Side-chain preferences of an antibody Fv against a Pseudomonas phage tail assembly chaperone-like protein

This site posed a mixed chemical problem: hydrophobic side chains on strands lay beside loops rich in acidic residues and prolines, so a binder had to cover nonpolar surface while accommodating negative charge. The target was a Pseudomonas protein containing a phage tail assembly chaperone-like domain, and the binder was an antibody Fv. All structures and outcomes were computed, and none came from an assay.

Target sequence: MTEIILFSPSTCGAYLPDVHELDIPDDVVPVFLRNWEALLNELATTPKKIGAGPDGQPILVEPPPFDRATLQSIGLEWRNAQLASTDTLVARHRDELEGSGLTTLTAVQYSDLQMYRQQLRQWPQREEFPSIQYRPQLPDWLSERT

Starting design: VH: QVQLQESGPGLVKPSETLSLTCTVSGFSVSNYFLHWVRQAPGKGLEWLGVIYPSGYALYNTPFTSRLTISVDTSKNQFSLKLSSVTAADTAVYYCARTKILALDHWGQGTLVTVSS VL: EIVLTQSPDFQSVTPKEKVTITCRASQSVEIFLHWYQQKPDQSPKLLIKHASKLESGIPSRFSGSGSGTDFTLTINSLEAEDAATYYCQQSLESRSTFGQGTKLEIK

Modelled complex:
Amino acid sequence: MTEIILFSPSTCGAYLPDVHELDIPDDVVPVFLRNWEALLNELATTPKKIGAGPDGQPILVEPPPFDRATLQSIGLEWRNAQLASTDTLVARHRDELEGSGLTTLTAVQYSDLQMYRQQLRQWPQREEFPSIQYRPQLPDWLSERT
Amino acid sequence: QVQLQESGPGLVKPSETLSLTCTVSGFSVSNYFLHWVRQAPGKGLEWLGVIYPSGYALYNTPFTSRLTISVDTSKNQFSLKLSSVTAADTAVYYCARTKILALDHWGQGTLVTVSS
Amino acid sequence: EIVLTQSPDFQSVTPKEKVTITCRASQSVEIFLHWYQQKPDQSPKLLIKHASKLESGIPSRFSGSGSGTDFTLTINSLEAEDAATYYCQQSLESRSTFGQGTKLEIK
Repeated sequence: MTEIILFSPSTCGAYLPDVHELDIPDDVVPVFLRNWEALLNELATTPKKIGAGPDGQPILVEPPPFDRATLQSIGLEWRNAQLASTDTLVARHRDELEGSGLTTLTAVQYSDLQMYRQQLRQWPQREEFPSIQYRPQLPDWLSERT
Repeated sequence: QVQLQESGPGLVKPSETLSLTCTVSGFSVSNYFLHWVRQAPGKGLEWLGVIYPSGYALYNTPFTSRLTISVDTSKNQFSLKLSSVTAADTAVYYCARTKILALDHWGQGTLVTVSS
Repeated sequence: EIVLTQSPDFQSVTPKEKVTITCRASQSVEIFLHWYQQKPDQSPKLLIKHASKLESGIPSRFSGSGSGTDFTLTINSLEAEDAATYYCQQSLESRSTFGQGTKLEIK
């Protein structure tokens, strides 16, 4: 039956008066539960995050720009995920060649896939890394199949 | 070791500006919400306003046109200016800090008399 | 604006008696109501926070109760040093307010 949560501008966290008594930051402000829930619902549809307004109330803010090390980590994670997501296509193509020889990918498509995967392996060494706008481009036929 | 101390002139002429400073020690003004409260002689406590670490201030409604609260983080101080004073503004003025929504520490208070 | 109304305005009391002071809010403040003691010529001192939590260093004869709109400060065995004015304060709204005060005197 709690209609109020406590929000800390310094931690950007929410606290319940009865549950978090010993861990409640000194700088909390009261926020109506319905307003907090509305904020969380909006948060689910944006890349924004919860920040603090001038009066200590919770607001949605643009995420801070990432530093270079963080951007590099994100870029590597994306690259590794792209290689992982295409591993099954490579394995399937090889199995089909060894079996009946009839393949789901054409020879041109497989060559495009191998070129894309080579660009992914080289991506962290390129000068443009980790810029999102310069990421290796997924072949058009591949996005249509997935 | 948490302390707050009000300072400023004890006598102000009508129509002039009352100006007070609260100097704090044992904590940083950048980490707490800070309040001004006053008490006219023989009367109750009247909340005037609060300042947030951001520099944003919120005032009691009757004072919004006359009151300015500001903070100086480099001096670990915050201040009050009340313009166009009258005899009705004669009071003891207190500064205080908030800890988890309660005013846990108060200054000793300073009497300001508005008199011609 | 949330208005806090205290009762009584004044009470003359005998030492060792139980004293009860009430604070009524014009709308719910949940548990964000606090009690202060002010002795003559002194600054207010926090007694009870969040309706019922005793502040460190305050004697256990003081207690608070209530939530929403109706709150009570109790002094179970009054001592002479408890002669003071008592104020309630709400902090649910950012524009905080105080009750008008309750003055206790010793008979």

Binder residues carry the prefix H: (heavy chain) or L: (light chain), and unprefixed residues belong to the target. Numbering is sequential along each chain. Each step mutated the template, meaning the best design up to that point.

Step 1 introduced S to W at position H:54 and Y to W at position H:56, and predicted affinity was compromised. In the template, these CDR-H2 residues lay against a target loop: H:S54 hydrogen-bonded to the P54 backbone, and H:Y56 covered P54 and D55. The variant could not be placed reliably, so crowding by the indoles was only a possible cause, and neither mutation could be singled out.

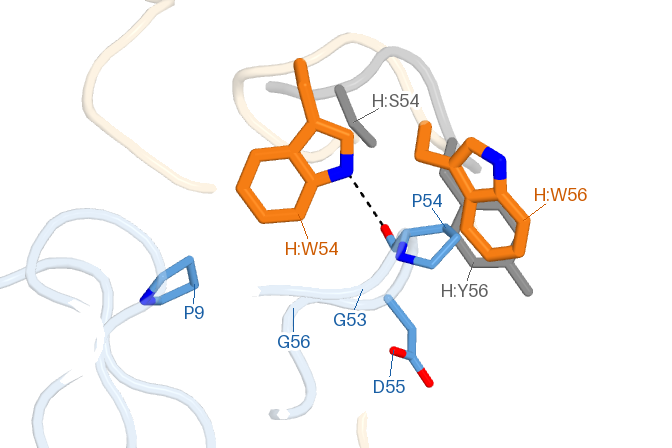
S to W at position H:54 and Y to W at position H:56 near P9, P54 and D55, with old side chains gray, new ones orange and target residues blue. Dashes in these pictures mark polar contacts in a single prediction; some don't hold up in repeat predictions, and the text doesn't count them.

In step 2, the variant with Y to V at position H:56 behaved in the prediction as a binder equivalent to the template. Valine kept the contact with P54 and gave up D55, suggesting that the ring's reach to D55 added little. The template retained tyrosine.

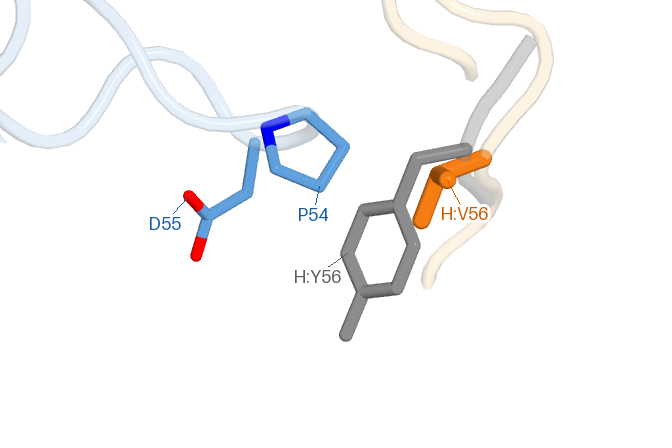
Y to V at position H:56, with P54 and D55.

In step 3, E to Y at position L:30 made a better predicted binder than the template. The CDR-L1 glutamate had touched I4 while sitting close to the like charge of E3. Tyrosine kept I4 and reached the target's F32, although L:L92 lost contact with P30. Relief of repulsion and added aromatic packing probably both helped. The mutation was carried forward.

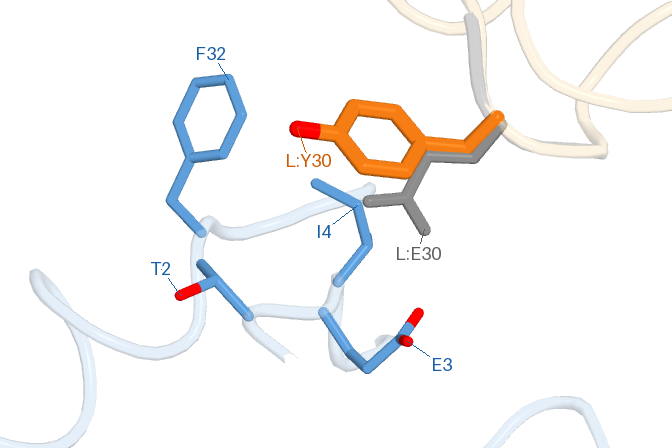
E to Y at position L:30, with the target's E3, I4 and F32.

Step 4, S to P at position H:54 with S to V at position L:91, was a large loss for predicted binding. H:S54 had hydrogen-bonded to P54, whereas L:S91 in CDR-L3 had only grazed P30. Proline lacks a hydroxyl and restricts the backbone, but the modelled complex was too uncertain to show new contacts, and the two effects could not be separated.

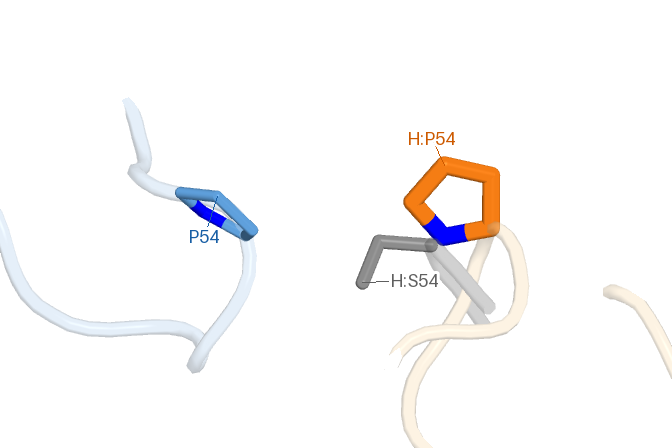
S to P at position H:54 beside P54, with the variant laid onto the template's pose.

With K to R at position L:53 in step 5, predicted affinity stayed level. Both side chains in this CDR-L2 position lay against E21 and formed a salt bridge with it, so either cation appeared to serve. Lysine was kept.

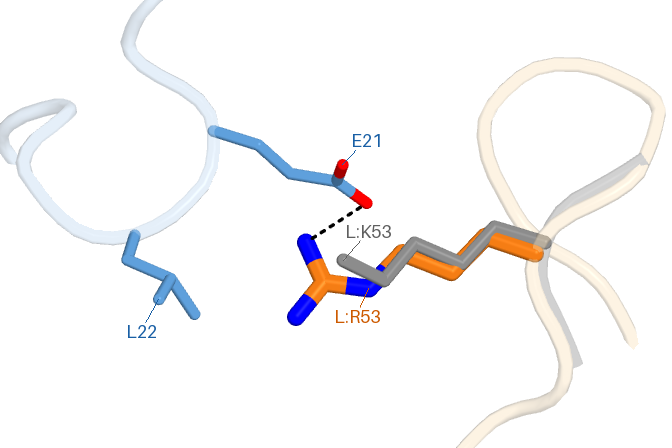
K to R at position L:53, with E21 and L22.

Bearing S to V at position H:54 and S to Y at position L:91, the step 6 variant was predicted to bind far less strongly. Valine still touched P54 but lost the hydrogen bond, and tyrosine remained marginal to P30. The missing bond was a plausible cost, as in step 4, but both steps also enlarged L:91, leaving the cause unresolved.

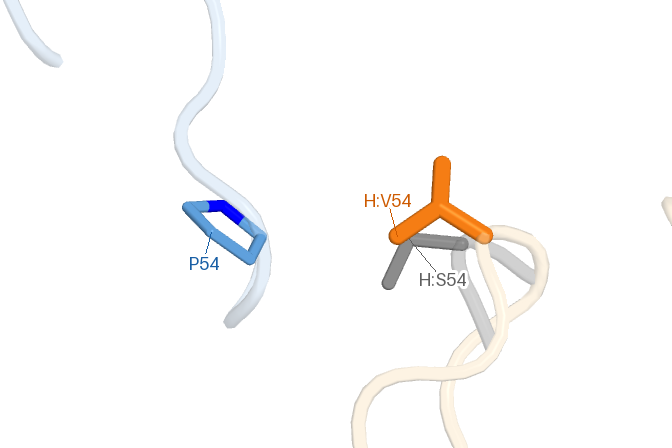
S to V at position H:54, with P54.

Step 7 introduced K to G at position H:99 and F to L at position L:32, and computed affinity was compromised. In CDR-H3, glycine gave up most of the lysine's contact with D26. In CDR-L1, leucine met P30 instead of I4 and L6, while elsewhere H:L101 gained V28. Either the loss of a cation beside D26 or poorer coverage of the hydrophobic strand could have been responsible.

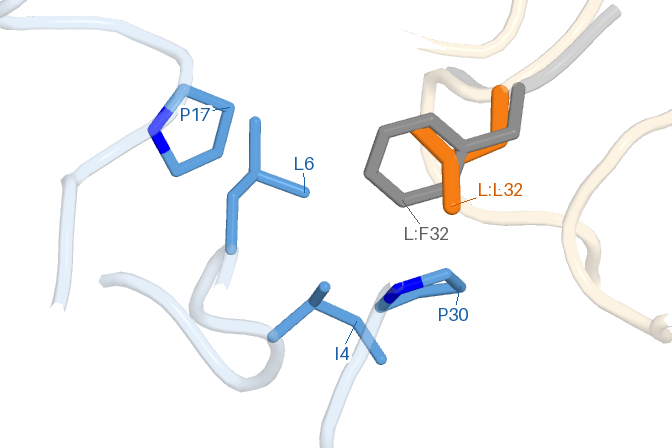
F to L at position L:32, with I4, L6, P17 and P30.

In step 8, the variant with F to A at position H:33 behaved as a weaker binder in the prediction. The CDR-H1 phenylalanine had rested against D27 and V29, while alanine made no lasting contact. A methyl group was presumably too short to reach this surface.

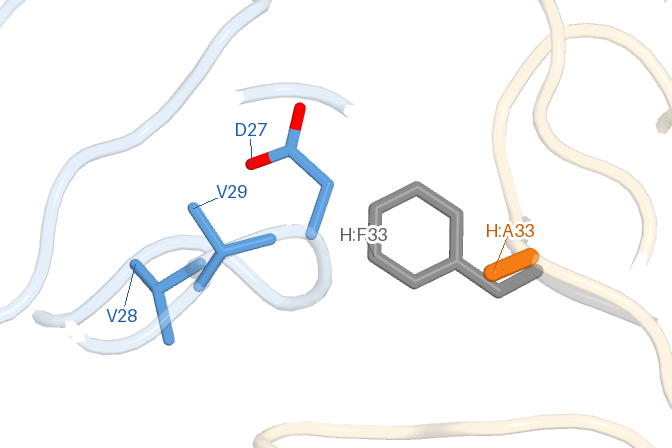
F to A at position H:33, with D27, V28 and V29.

In step 9, N to K at position H:31 with F to H at position H:33 made a better predicted binder than the template. Lysine, like asparagine, only skimmed D27, and histidine kept D27 but lost V29. These contacts did not explain the gain. A nearby positive charge or a more polar ring may have suited the acidic loop, but neither was tested alone. Both mutations entered the template.

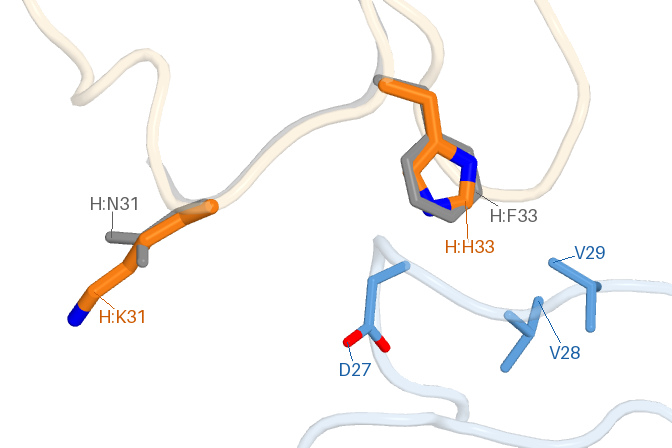
N to K at position H:31 and F to H at position H:33, with D27, V28 and V29.

Step 10, Y to R at position H:52 with F to P at position L:32, was a large loss for modelled binding. In CDR-H2, arginine kept the contact with D55 and added a hydrogen bond to its backbone. Proline held I4 but lost L6. Around them, H:L101 gained L6 and V29, and the target's F32 passed from L:Y30 to L:L92. Removal of the L:32 ring, shared with step 7, may have disturbed the hydrophobic patch, although a cost from arginine could not be excluded.

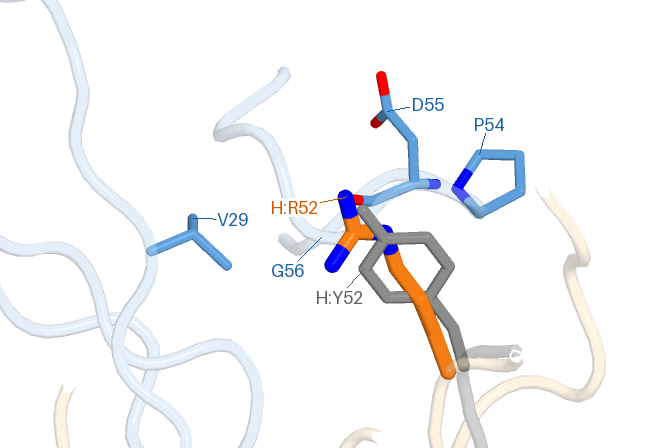
Y to R at position H:52, with V29, P54 and D55.

With P to I at position H:53 in step 11, predicted affinity rose. The CDR-H2 proline had made no persistent contact, whereas isoleucine reached P9. The branched aliphatic side chain probably helped by covering more nonpolar surface, and this variant became the template.

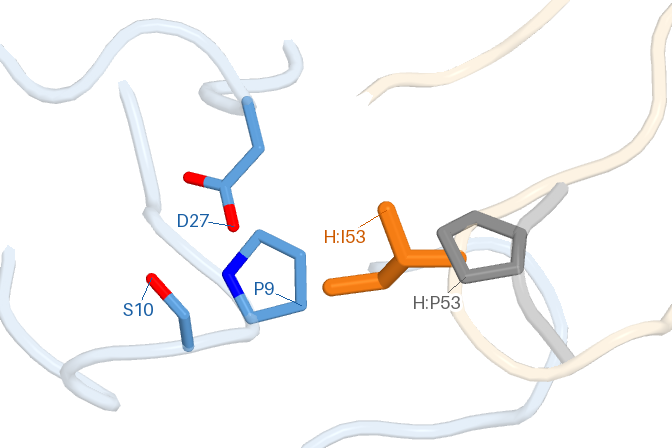
P to I at position H:53, with P9, S10 and D27.

Bearing Y to F at position H:52, the step 12 variant was predicted to bind with about the same strength. The ring still lay against D55, so the hydroxyl appeared dispensable. L:L92 lost I4 at no evident cost. Tyrosine stayed in the template.

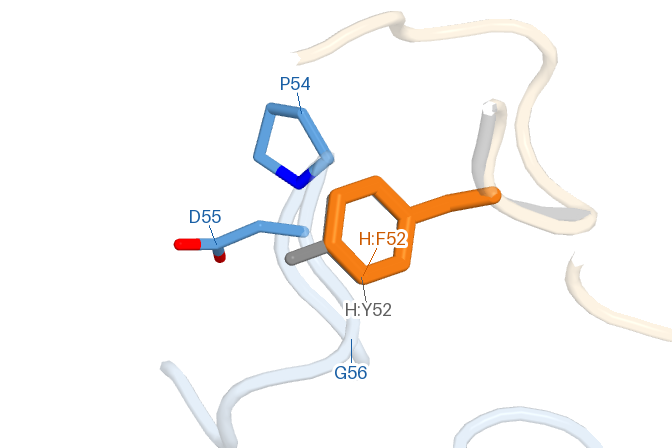
Y to F at position H:52, with P54, D55 and G56.

Step 13 introduced S to T at position L:52, and predicted affinity was conserved. Neither residue at this CDR-L2 position consistently touched the target, which probably left the extra methyl group with nothing to act on. The mutation was not adopted.

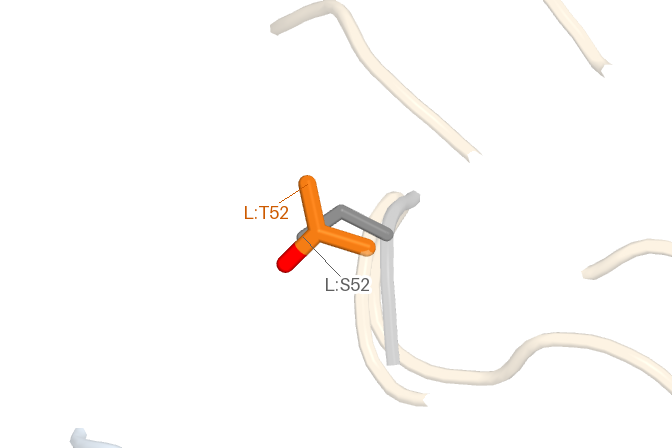
S to T at position L:52, with no target residue close enough to be drawn.

In step 14, the variant with H to P at position H:33 behaved as a severely compromised binder in the prediction. In the current template, histidine both touched D27 and hydrogen-bonded to its backbone. Proline kept only the packing, and L:L92 lost I4. The missing bond and proline's backbone constraint may both have contributed.

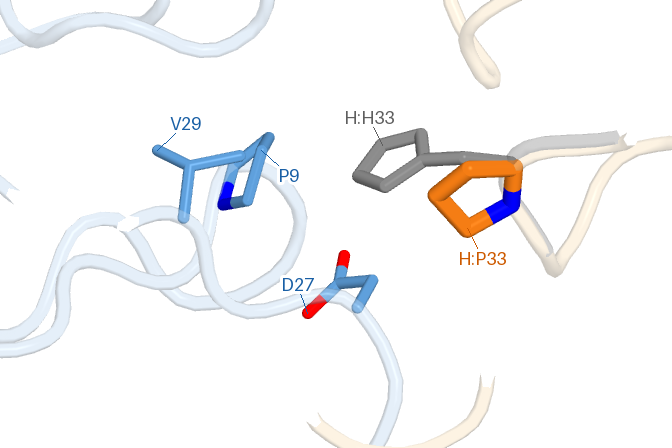
H to P at position H:33, with P9, D27 and V29.

In step 15, Y to P at position H:52 made a far worse predicted binder than the template. Proline still touched D55, and H:I53 gained D27, but H:Y56 lost D55, H:I100 lost V28 and L:L92 lost I4. Since phenylalanine had been tolerated here, loss of the aromatic ring or distortion of CDR-H2 was the likely cause.

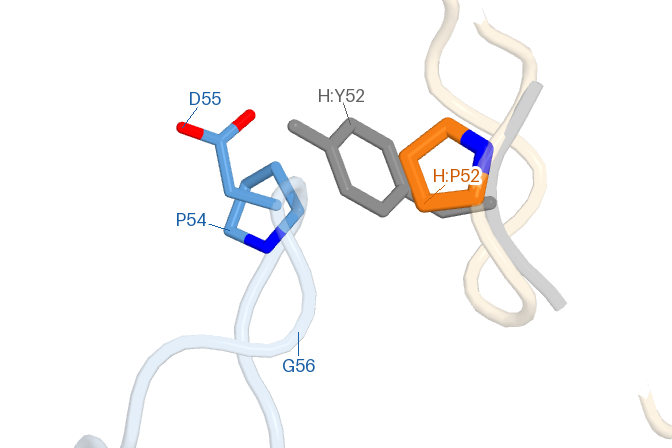
Y to P at position H:52, with P54, D55 and G56.

Step 16, L to Y at position H:101, was a large loss for predicted binding. The CDR-H3 leucine had sat against P30, whereas tyrosine met L6 and V28 instead. L:F32 picked up P30, and L:L92 lost I4. The larger, more polar side chain may have fitted this hydrophobic surface poorly despite its new contacts.

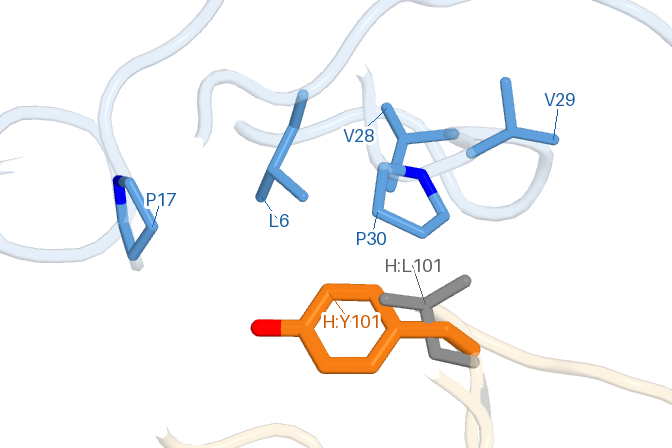
L to Y at position H:101, with L6, V28 and P30.

With Y to R at position L:30 in step 17, predicted affinity fell. In this template, tyrosine hydrogen-bonded to E3 and lay against E3, I4 and the target's F32. Arginine kept E3 and I4, formed a salt bridge with E3, touched M1 and hydrogen-bonded to the T2 backbone, but lost F32. Together with step 3, this suggested that aromatic packing mattered more here than an opposite charge.

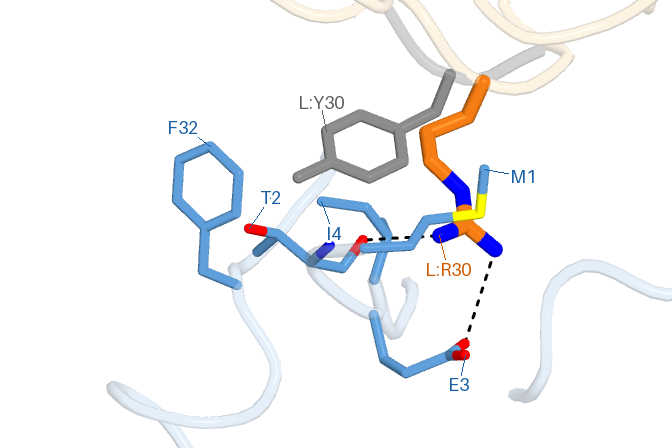
Y to R at position L:30, with the target's M1, T2, E3, I4 and F32.

The best design was the template from step 11, which was predicted to bind far better than the start and had a confidently modelled interface. It carried E to Y at position L:30, N to K at position H:31, F to H at position H:33 and P to I at position H:53.

Final design: VH: QVQLQESGPGLVKPSETLSLTCTVSGFSVSKYHLHWVRQAPGKGLEWLGVIYISGYALYNTPFTSRLTISVDTSKNQFSLKLSSVTAADTAVYYCARTKILALDHWGQGTLVTVSS VL: EIVLTQSPDFQSVTPKEKVTITCRASQSVYIFLHWYQQKPDQSPKLLIKHASKLESGIPSRFSGSGSGTDFTLTINSLEAEDAATYYCQQSLESRSTFGQGTKLEIK

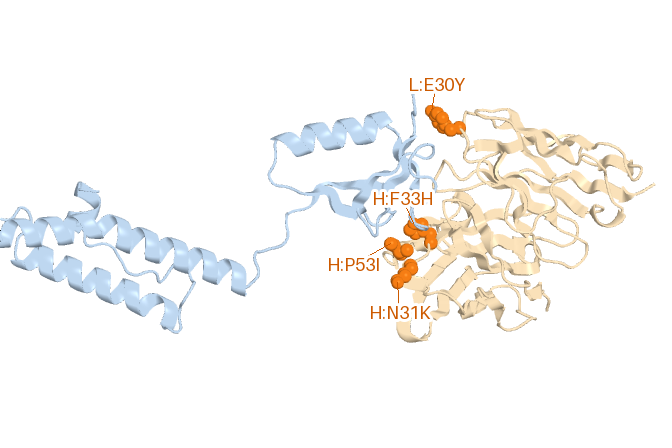
The final complex, with the target pale blue, the binder pale orange and side chains that differ from the start as orange spheres.

Overall, the predictions favored aromatic rings at L:30 and probably L:32 over the target's I4, L6 and F32, leucine at H:101 against P30, and an aliphatic side chain at H:53 against P9. Beside D27, they favored histidine at H:33 together with lysine at H:31. D26 was held by H:Y32, H:K99 and H:I100, whose separate contributions were not tested, and E21 accepted either lysine or arginine at L:53. The loop containing P54 and D55 was best served by an aromatic ring at H:52 and apparently by serine at H:54, while H:56 tolerated valine. The predictions disfavored glutamate or arginine at L:30, alanine or proline at H:33, proline at H:52, tyrosine at H:101, and every paired mutation that replaced H:S54 or L:F32.